The surface this antibody Fv covers lies on a bacterial HTH merR-type domain-containing protein. It consists of a short loop, the helices on either side of it, and one face of a helix earlier in the chain.

Target sequence: MMADGTLITIREIVKRHNVTSFTVNHYTDIGLLNVVSKKKNVRLYDASEVKERLKRIVELKDQGYPLRLIRMELLKG

Starting Fv: VH: EVQLVESGGGLVQPGRSLTLSCGASGFDVSDYAMHWVRQAPGKGLEWVSGISRLGNFKGYADSVKGRFIISRDNAKNSLYLHMRSLTAEDTALYYCAKNLYEGKGFGGGLAYWGQGTLVTVSS VL: QSVLTQPPSVSAAPGQKVAISCSGSTSNIGHDSVSWYQQFPGTAPKLLLYDNNKRPSGIPDRFSGSKSGTSATLGITGLQTGDEAVYFCSTYDDWEGIQLFGGGTKLTVL

Backbone model:
């Protein structure tokens, strides 16, 4: 997935995808979501990558995979 | 009414194998992750193993890794635990348990439990 | 080594209240929801609370739960002699894909 140039904050991720900021930070810490840049210590993410990754995470969690294996799967490409 | 009925327990010698079964009714096993939890006499609960609804992920406690294999047969609405190389530390009442949430992996809790089947490992 | 820690026992008189603690870590309770189970002698455990503080149908509201940081608490008010049981906390470790139980807390109502 290539970055599309639209950068969003955690606040926007929470609102758009109905997730908690706790979840976004957790996924960032373990490498499931990537910080593209920072603006005065505010983390910025690529909007389309976040959408794609969150969708894939939900799909794989529904199949029963733990986050460690989900991360391995998502980083294979 | 959800029911889980475990069977296959009994007295076995150390080093032997045993297969436990869990028959489910009142729900489709194929929609849920399923679990085995054991309780040694007078002790607390120890999670043993879990299997995702499609069987594509199986988790095991460190104490049983390499010796126990969880499996499911969704067509028979059943769950299994194949136990090899049994030791006295495996003596316990073994419960079958159903995950709370359909299709959300393993989170949320263990909503329904069977009555358990007793495994005693002794010479 | 992930272990959830509970006090081995608590006691209180009928009508009183108790709190039963469950201590974990950032890798389990810190990120995952807590469930609680009630077990009477000779019976299977029964789901008492899920998603930290939600009650299944049939569980009275005098049973409550909370989570803060890496710890969870089961609260029981208006204690009855029928509440004498062992109480277990549990959480899922979503990184490793394993379920964790606390050691259990025996509640005595005297």
């Amino acid at each position: 997935m290539m970055a599309d140039g639209t950068l969003i904050t955690i606040r926007e991720i929470v609102k758009r995808h109905n997730v908690t900021s706790f979840t976004v930070n957790h996924y960032t810490d373990i490498g499931l979501l990537n910080v593209v840049s920072k603006k005065k210590n505010v983390r910025l993410y690529d909007a389309s990558e976040v959408k794609e990754r969150l969708k894939r995470i939900v799909e794989l969690k529904d199949q029963g995979y733990p986050l460690r294996l989900i991360r391995m799967e998502l980083l294979k490409g | 009414e959800v029911q889980l009925v475990e069977s296959g327990g009994g007295l076995v010698q150390p080093g032997r194998s045993l297969t436990l079964s869990c028959g489910a009714s009142g729900f489709d096993v194929s929609d849920y992750a399923m679990h085995w939890v054991r309780q040694a006499p007078g002790k607390g609960l120890e999670w043993v193993s879990g299997i995702s609804r499609l069987g594509n992920f199986k988790g095991y406690a460190d104490s049983v890794k390499g010796r126990f294999i969880i499996s499911r047969d969704n067509a028979k609405n059943s769950l299994y635990l194949h136990m090899r190389s049994l030791t006295a530390e495996d003596t316990a009442l073994y419960y079958c348990a159903k995950n709370l949430y359909e299709g959300k992996g393993f989170g949320g809790g263990l909503a329904y439990w069977g009555q358990g089947t007793l495994v005693t490992v002794s010479s | 080594q992930s272990v959830l820690t509970q006090p081995p026992s608590v006691s209180a008189a009928p009508g009183q209240k108790v709190a039963i603690s469950c201590s974990g870590s950032t890798s389990n309770i810190g990120h995952d929801s807590v469930s609680w189970y009630q077990q009477f002698p000779g019976t299977a455990p029964k789901l008492l609370l899920y998603d930290n503080n939600k009650r299944p149908s049939g569980i009275p509201d005098r049973f409550s739960g909370s989570k803060s940081g890496t710890s969870a608490t089961l609260g029981i008010t208006g204690l009855q002699t029928g509440d004498e049981a062992v109480y277990f906390c549990s959480t899922y470790d979503d990184w490793e894909g394993i379920q964790l139980f606390g050691g259990g807390t025996k509640l005595t109502v005297l």

Residues are numbered sequentially along each chain, not by an antibody scheme. The structures and outcomes described here are computed predictions, plausible but not verified by measurement.

The target loop, G64, Y65 and P66, is preceded by K61, D62 and Q63 and followed by L67, R68, L69 and R71. The earlier helix contributes F22, H26 and I30. Heavy-chain CDR-H2 and CDR-H3 meet the loop and the helix leading into it, light-chain CDR-L3 lies against L67 and R68, and CDR-L1 reaches F22 and H26. Each design adds one mutation to the baseline, the best design so far, and is compared with it.

## Design 1: heavy-chain N56→Y

In CDR-H2, heavy-chain N56 hydrogen-bonds to the backbone of target Q63 and to Y65, against which it also packs. Replacing it with tyrosine is predicted to be neutral, and the baseline is unchanged. The ring rests on Q63 and Y65 without either hydrogen bond, so added packing may make up for the lost polar contacts.

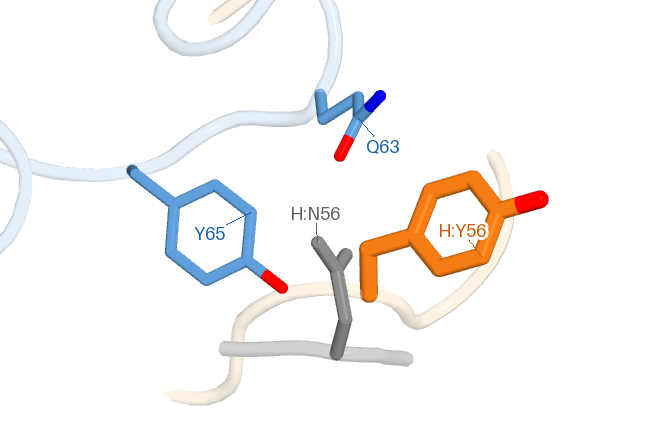
Heavy-chain N56→Y beside target Q63 and Y65, with the old side chain gray, the new one orange and target residues blue. Here and below, any dashes link polar atoms that lie close in one sampled model; a bond that most other predictions lack is treated as absent in the text.

## Design 2: light-chain W95→R

Light-chain W95, in CDR-L3, packs against target I30, L67, R68 and R71, and its backbone hydrogen-bonds to that of R68. With arginine here, the Fv is far less likely to bind, by the model. No reliable pose emerges. The mutation probably fails by removing a ring from a hydrophobic patch and bringing positive charge close to the target's arginines.

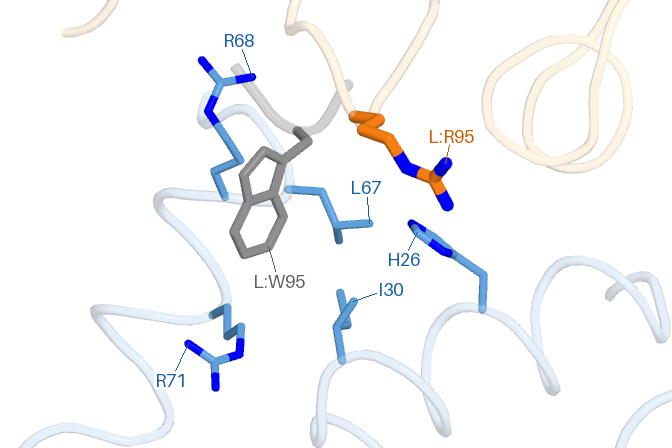
Light-chain W95→R with target H26, I30, L67, R68 and R71.

## Design 3: light-chain W95→F

The same tryptophan, lying on target I30, L67, R68 and R71, now becomes phenylalanine. This mutation is predicted to be beneficial and enters the baseline. F95 keeps the packing partners and the backbone hydrogen bond, while neighboring light-chain D94 gains a salt bridge to target K61. The smaller ring may fit the patch more comfortably and let the loop settle.

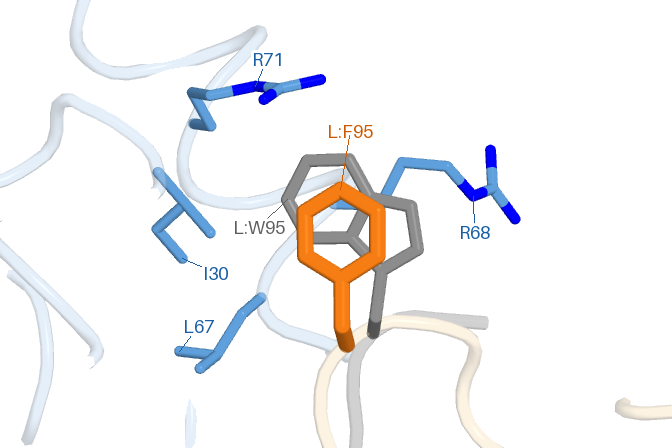
Light-chain W95→F with target I30, L67, R68 and R71.

## Design 4: heavy-chain N56→D

Heavy-chain N56, which in this baseline bonds to the target Q63 backbone and packs on Y65, changes to aspartate. The predicted effect is strongly deleterious. D56 makes only a hydrogen bond to Y65. Aspartate cannot donate to a backbone carbonyl and, unlike tyrosine, offers no extra packing in exchange; its charge may also be costly to shield from water.

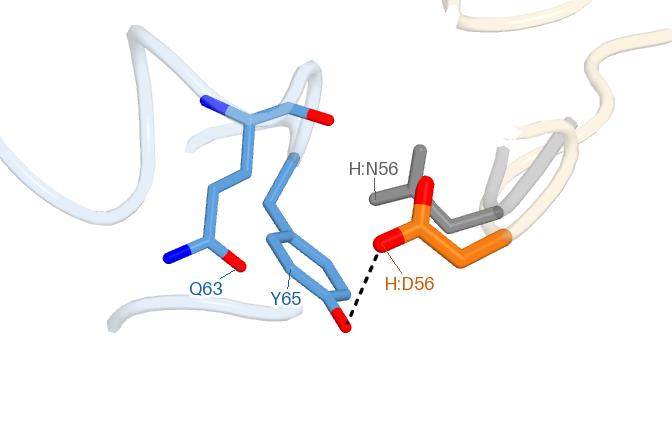
Heavy-chain N56→D with target Q63 and Y65.

## Design 5: heavy-chain F57→Y

Heavy-chain F57 in CDR-H2 lies across target G64, P66 and L69, and tyrosine adds a hydroxyl to its ring. By the model, this design is more likely to bind, so it becomes the baseline. Y57 also packs on target Y65, and heavy-chain N56 now packs on Q63, although light-chain D94 loses its salt bridge to K61. The hydroxyl shows no hydrogen bond to the target, so fuller coverage of the loop is the likelier explanation.

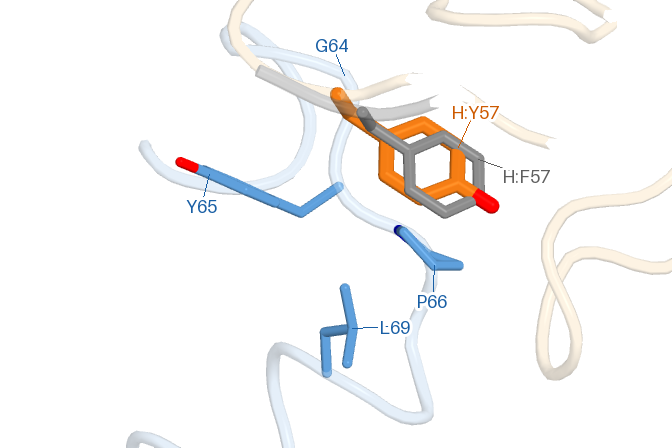
Heavy-chain F57→Y with target G64, Y65, P66 and L69.

## Design 6: light-chain D94→I

In CDR-L3, light-chain D94 hydrogen-bonds to target H26, packs on L67 and forms a backbone-to-backbone hydrogen bond with it. Isoleucine in its place is predicted to be strongly deleterious. The model cannot place the Fv with confidence. A branched hydrocarbon might seem suited to L67, but it cannot replace the polar contact with H26.

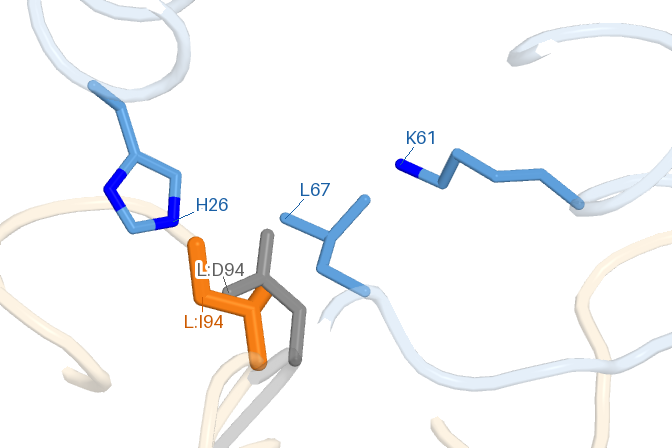
Light-chain D94→I, overlaid on the baseline pose, with target H26, K61 and L67.

## Design 7: light-chain F95→D

Aspartate replaces the light-chain F95 ring that covers target I30, L67, R68 and R71. Predicted binding becomes much less likely, and no dependable pose is found. Although the target's arginines could attract a carboxylate, this spot seems to need nonpolar surface, which arginine side chains can also pack against.

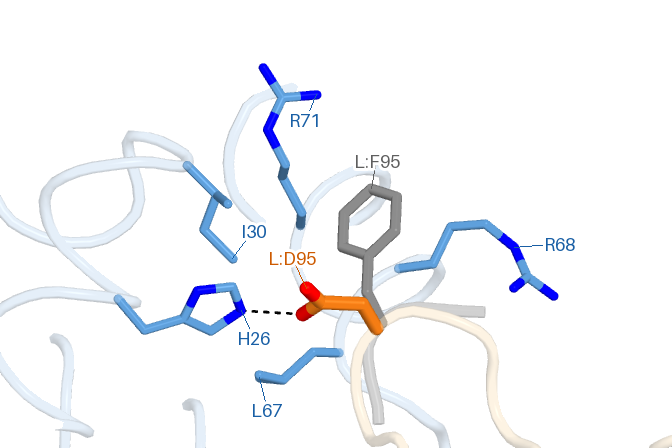
Light-chain F95→D with target H26, I30, L67, R68 and R71.

## Design 8: heavy-chain G105→W

Heavy-chain G105 in CDR-H3 only grazes target K61 and G64. Tryptophan here is predicted to be highly deleterious, leaving the complex without a well-defined arrangement. Sparse contacts need not mean spare room: glycine may be what lets this loop approach the target so closely.

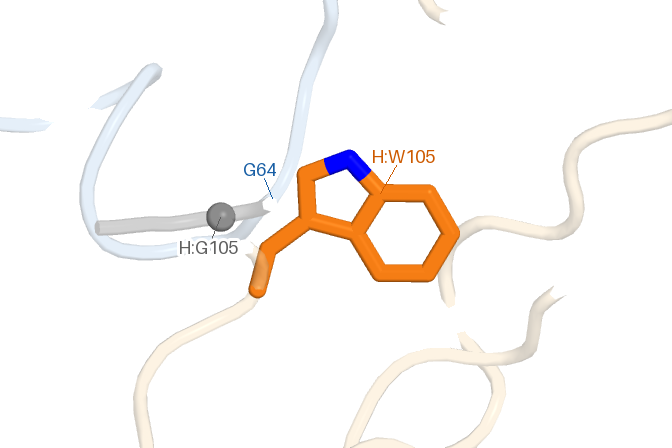
Heavy-chain G105→W with target G64.

## Design 9: light-chain G97→K

Light-chain G97, in CDR-L3, makes only faint contact with target P66. The lysine variant is much less likely to bind, by the model, and has no trustworthy pose. Its long side chain may crowd the target loop, with repulsion from nearby target R68 a possible added cost.

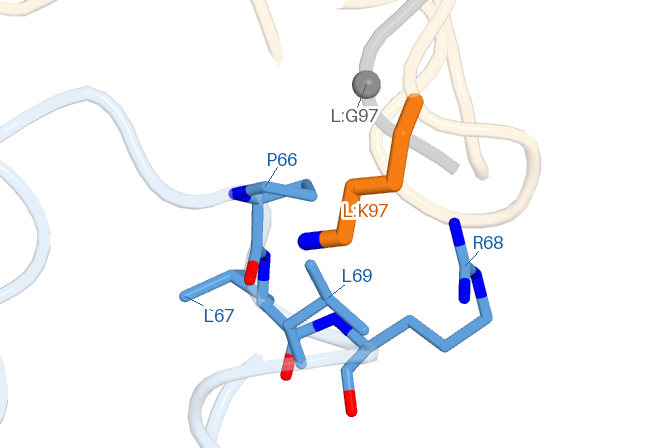
Light-chain G97→K, overlaid on the baseline pose, with target P66, L67, R68 and L69.

## Design 10: light-chain G97→W

The same glycine beside target P66 becomes tryptophan, whose ring could in principle stack on a proline. The mutation is predicted to be strongly deleterious. Again the pose is uncertain. Because tryptophan is uncharged, size or lost backbone freedom explains both results better than charge does.

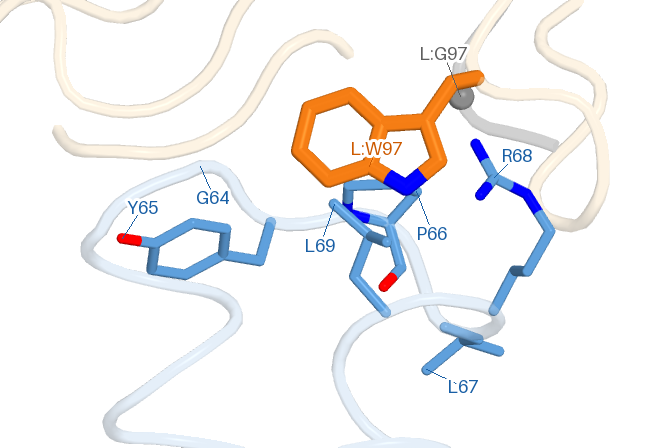
Light-chain G97→W, overlaid on the baseline pose, with target residues G64 through L69.

## Design 11: light-chain F95→Q

Glutamine takes the place of light-chain F95 on target I30, L67, R68 and R71. The model rates this design far less likely to bind and settles on no clear pose. Even an uncharged polar side chain appears to be a poor substitute for the flat, hydrophobic ring.

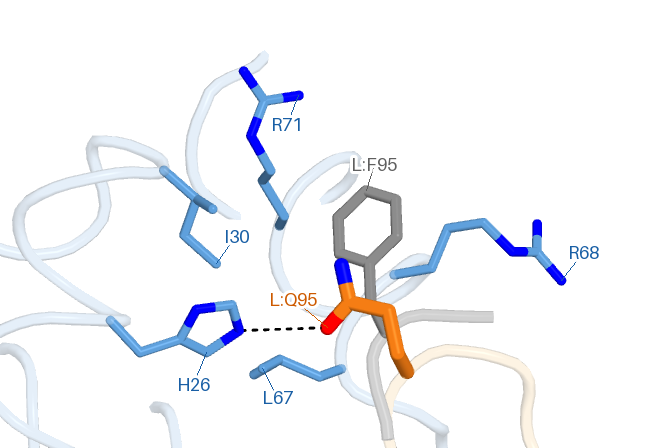
Light-chain F95→Q with target H26, I30, L67, R68 and R71.

## Design 12: light-chain D94→Y

Light-chain D94, the partner of target H26 and L67, is exchanged for tyrosine. A large deleterious effect is predicted, with no convincing placement of the Fv. Tyrosine can hydrogen-bond, but its hydroxyl lies much farther from the backbone and probably cannot stand in for the compact carboxylate.

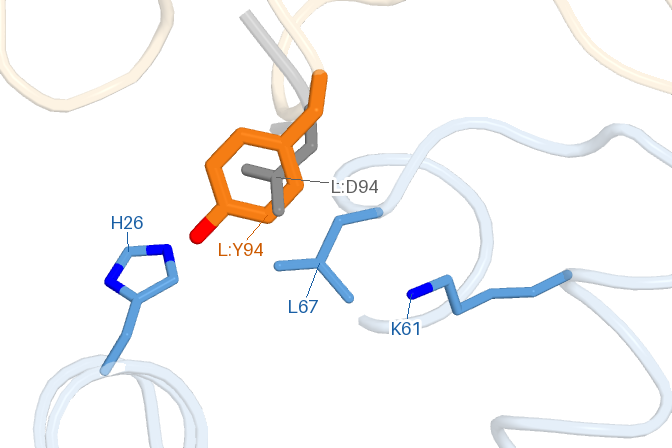
Light-chain D94→Y with target H26, K61 and L67.

## Design 13: light-chain F95→S

Here light-chain F95, packed on target I30, L67, R68 and R71, shrinks to serine. This is predicted to be severely deleterious, and the model finds no consistent way to dock the Fv. Serine would leave the patch largely uncovered. Of the residues tried here, only the aromatic ones support the modelled interface.

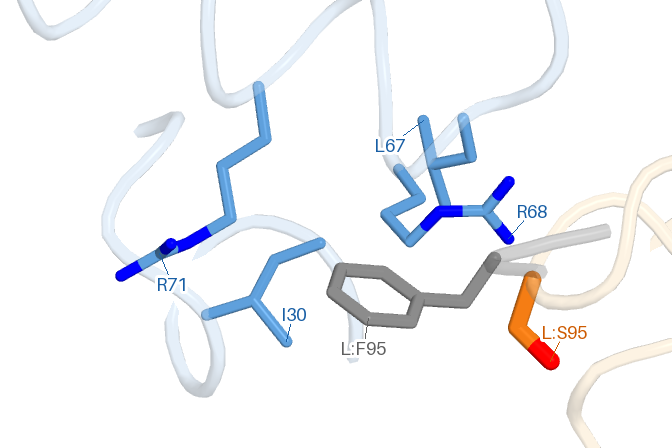
Light-chain F95→S with target I30, L67, R68 and R71.

## Design 14: heavy-chain S52→K

Heavy-chain S52 in CDR-H2 lightly brushes target Q63 and G64. With lysine instead, binding is far less likely, by the model. K52 packs on G64 and hydrogen-bonds to its backbone, and light-chain H31 gains contact with target T23. However, heavy-chain N56 stops packing on Q63 and Y65, and heavy-chain Y57 leaves G64. The lysine seems to win its contacts by displacing more useful neighbors.

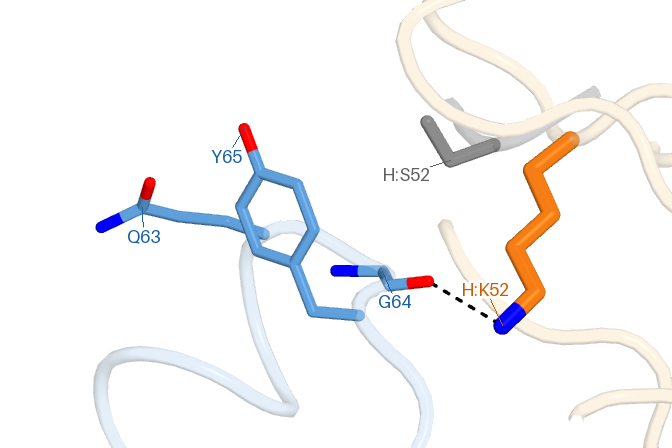
Heavy-chain S52→K with target Q63, G64 and Y65.

## Design 15: light-chain G97→I

Isoleucine is substituted for light-chain G97, at the edge of target P66. The prediction is strongly deleterious, with no reliable pose. Charged, aromatic and aliphatic replacements all fare alike, suggesting that space is tight or that CDR-L3 needs a backbone shape that favors glycine.

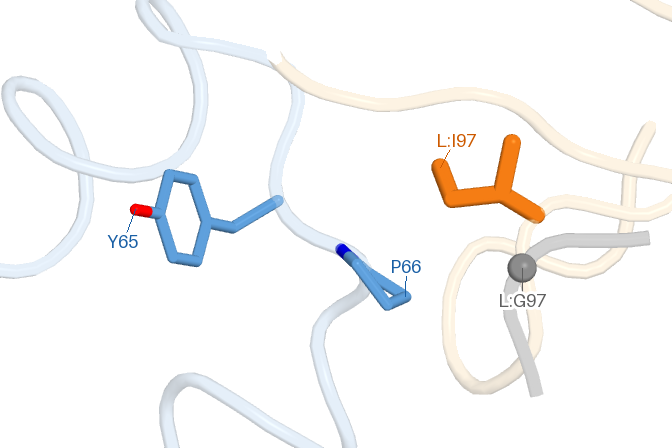
Light-chain G97→I with target Y65 and P66.

## Design 16: light-chain D94→N

Asparagine keeps the shape of light-chain D94, which contacts target H26 and L67, but removes its charge. The model makes this design less likely to bind, though the drop is smaller than with isoleucine or tyrosine. N94 retains the packing and backbone bond with L67 but loses the hydrogen bond to H26. Shape apparently preserves the pose, while the carboxylate adds something further.

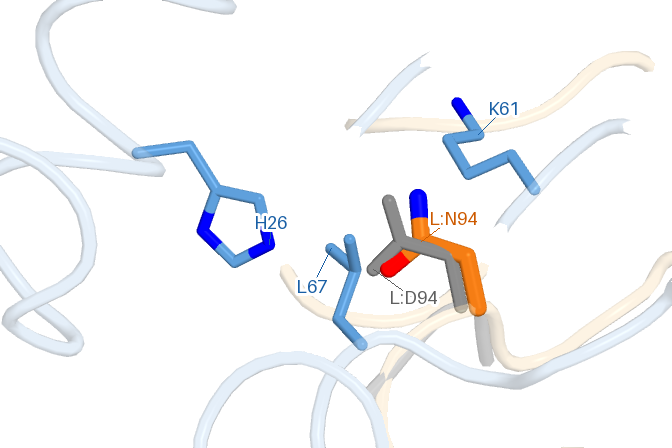
Light-chain D94→N with target H26, K61 and L67.

## Design 17: heavy-chain G103→K

Heavy-chain G103 in CDR-H3 has only marginal contact with target D62. Lysine here is predicted to be beneficial, and this design becomes the baseline. K103 itself makes no lasting contact with the target. Instead, heavy-chain G105 gains a backbone-to-backbone hydrogen bond with D62, heavy-chain F106 packs on target G64, and light-chain D94 regains its salt bridge to target K61. Heavy-chain N56 loses its packing on Q63. The benefit is probably indirect, perhaps from a reshaped CDR-H3.

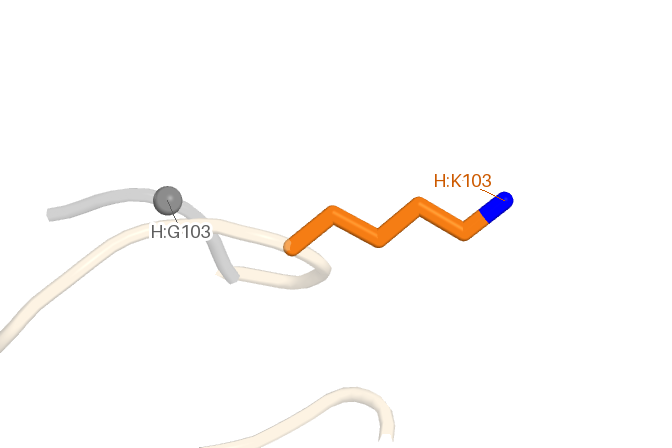
Heavy-chain G103→K, with the previous binder overlaid on the new pose and no target residue near enough to draw.

## Design 18: light-chain D94→V

Light-chain D94, now salt-bridged to target K61 and still bonded to and packed on L67, becomes valine. This mutation is predicted to be strongly deleterious. V94 keeps the L67 contacts but merely packs against K61. Light-chain T26 gains packing on target H26 and light-chain H31 a hydrogen bond to target Y27, yet these apparently do not make up for the lost carboxylate.

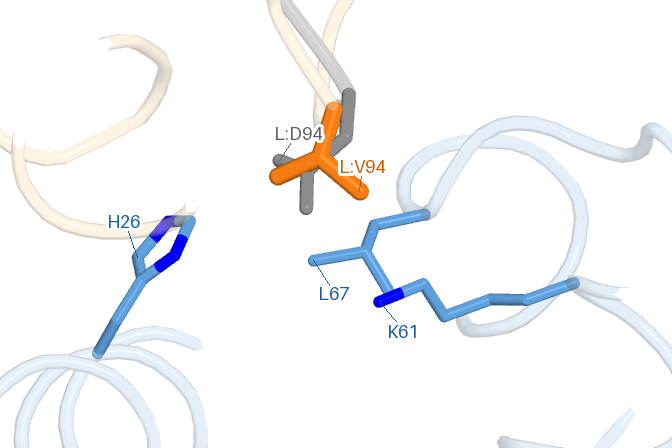
Light-chain D94→V with target H26, K61 and L67.

## What the target asks of a binder

The best design overall is design 17, which combines light-chain W95→F with heavy-chain F57→Y and G103→K. By the model, it is far more likely to bind than the starting Fv, and its interface is confidently placed.

Final Fv: VH: EVQLVESGGGLVQPGRSLTLSCGASGFDVSDYAMHWVRQAPGKGLEWVSGISRLGNYKGYADSVKGRFIISRDNAKNSLYLHMRSLTAEDTALYYCAKNLYEKKGFGGGLAYWGQGTLVTVSS VL: QSVLTQPPSVSAAPGQKVAISCSGSTSNIGHDSVSWYQQFPGTAPKLLLYDNNKRPSGIPDRFSGSKSGTSATLGITGLQTGDEAVYFCSTYDDFEGIQLFGGGTKLTVL

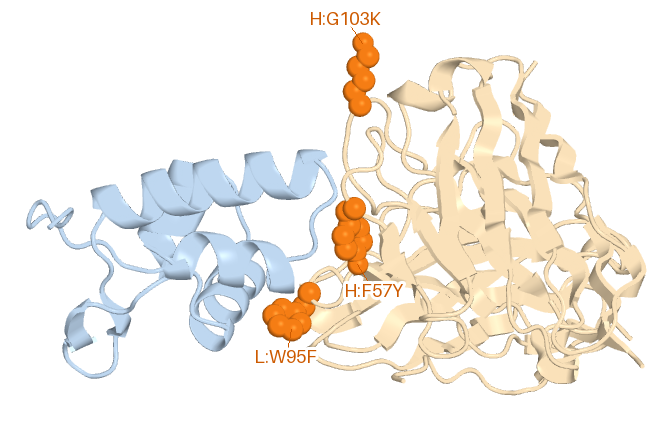
The final complex, with the target pale blue, the binder pale orange and side chains that differ from the start as orange spheres.

On the light chain, the predictions favor an aromatic ring at 95, phenylalanine over tryptophan, covering target I30, L67, R68 and R71. They favor aspartate at 94, within reach of target K61 or H26. Both positions also hydrogen-bond to the target backbone. Light-chain E96 pairs with target R68, and light-chain T26 and H31 meet target F22 and H26, though these positions were not varied.

On the heavy chain, the predictions favor tyrosine at 57 across the target loop, with asparagine or tyrosine at 56 beside target Y65. Lysine at 103 seems to help indirectly, in a loop where heavy-chain K104 and G105 engage target D62 and heavy-chain F106 rests on target G64.

The predictions disfavor polar or charged side chains at light-chain 95, loss of the carboxylate at light-chain 94, and aspartate at heavy-chain 56. They also argue against bulk at light-chain G97 and heavy-chain S52 and G105, where small residues appear to let the Fv sit close against the target loop.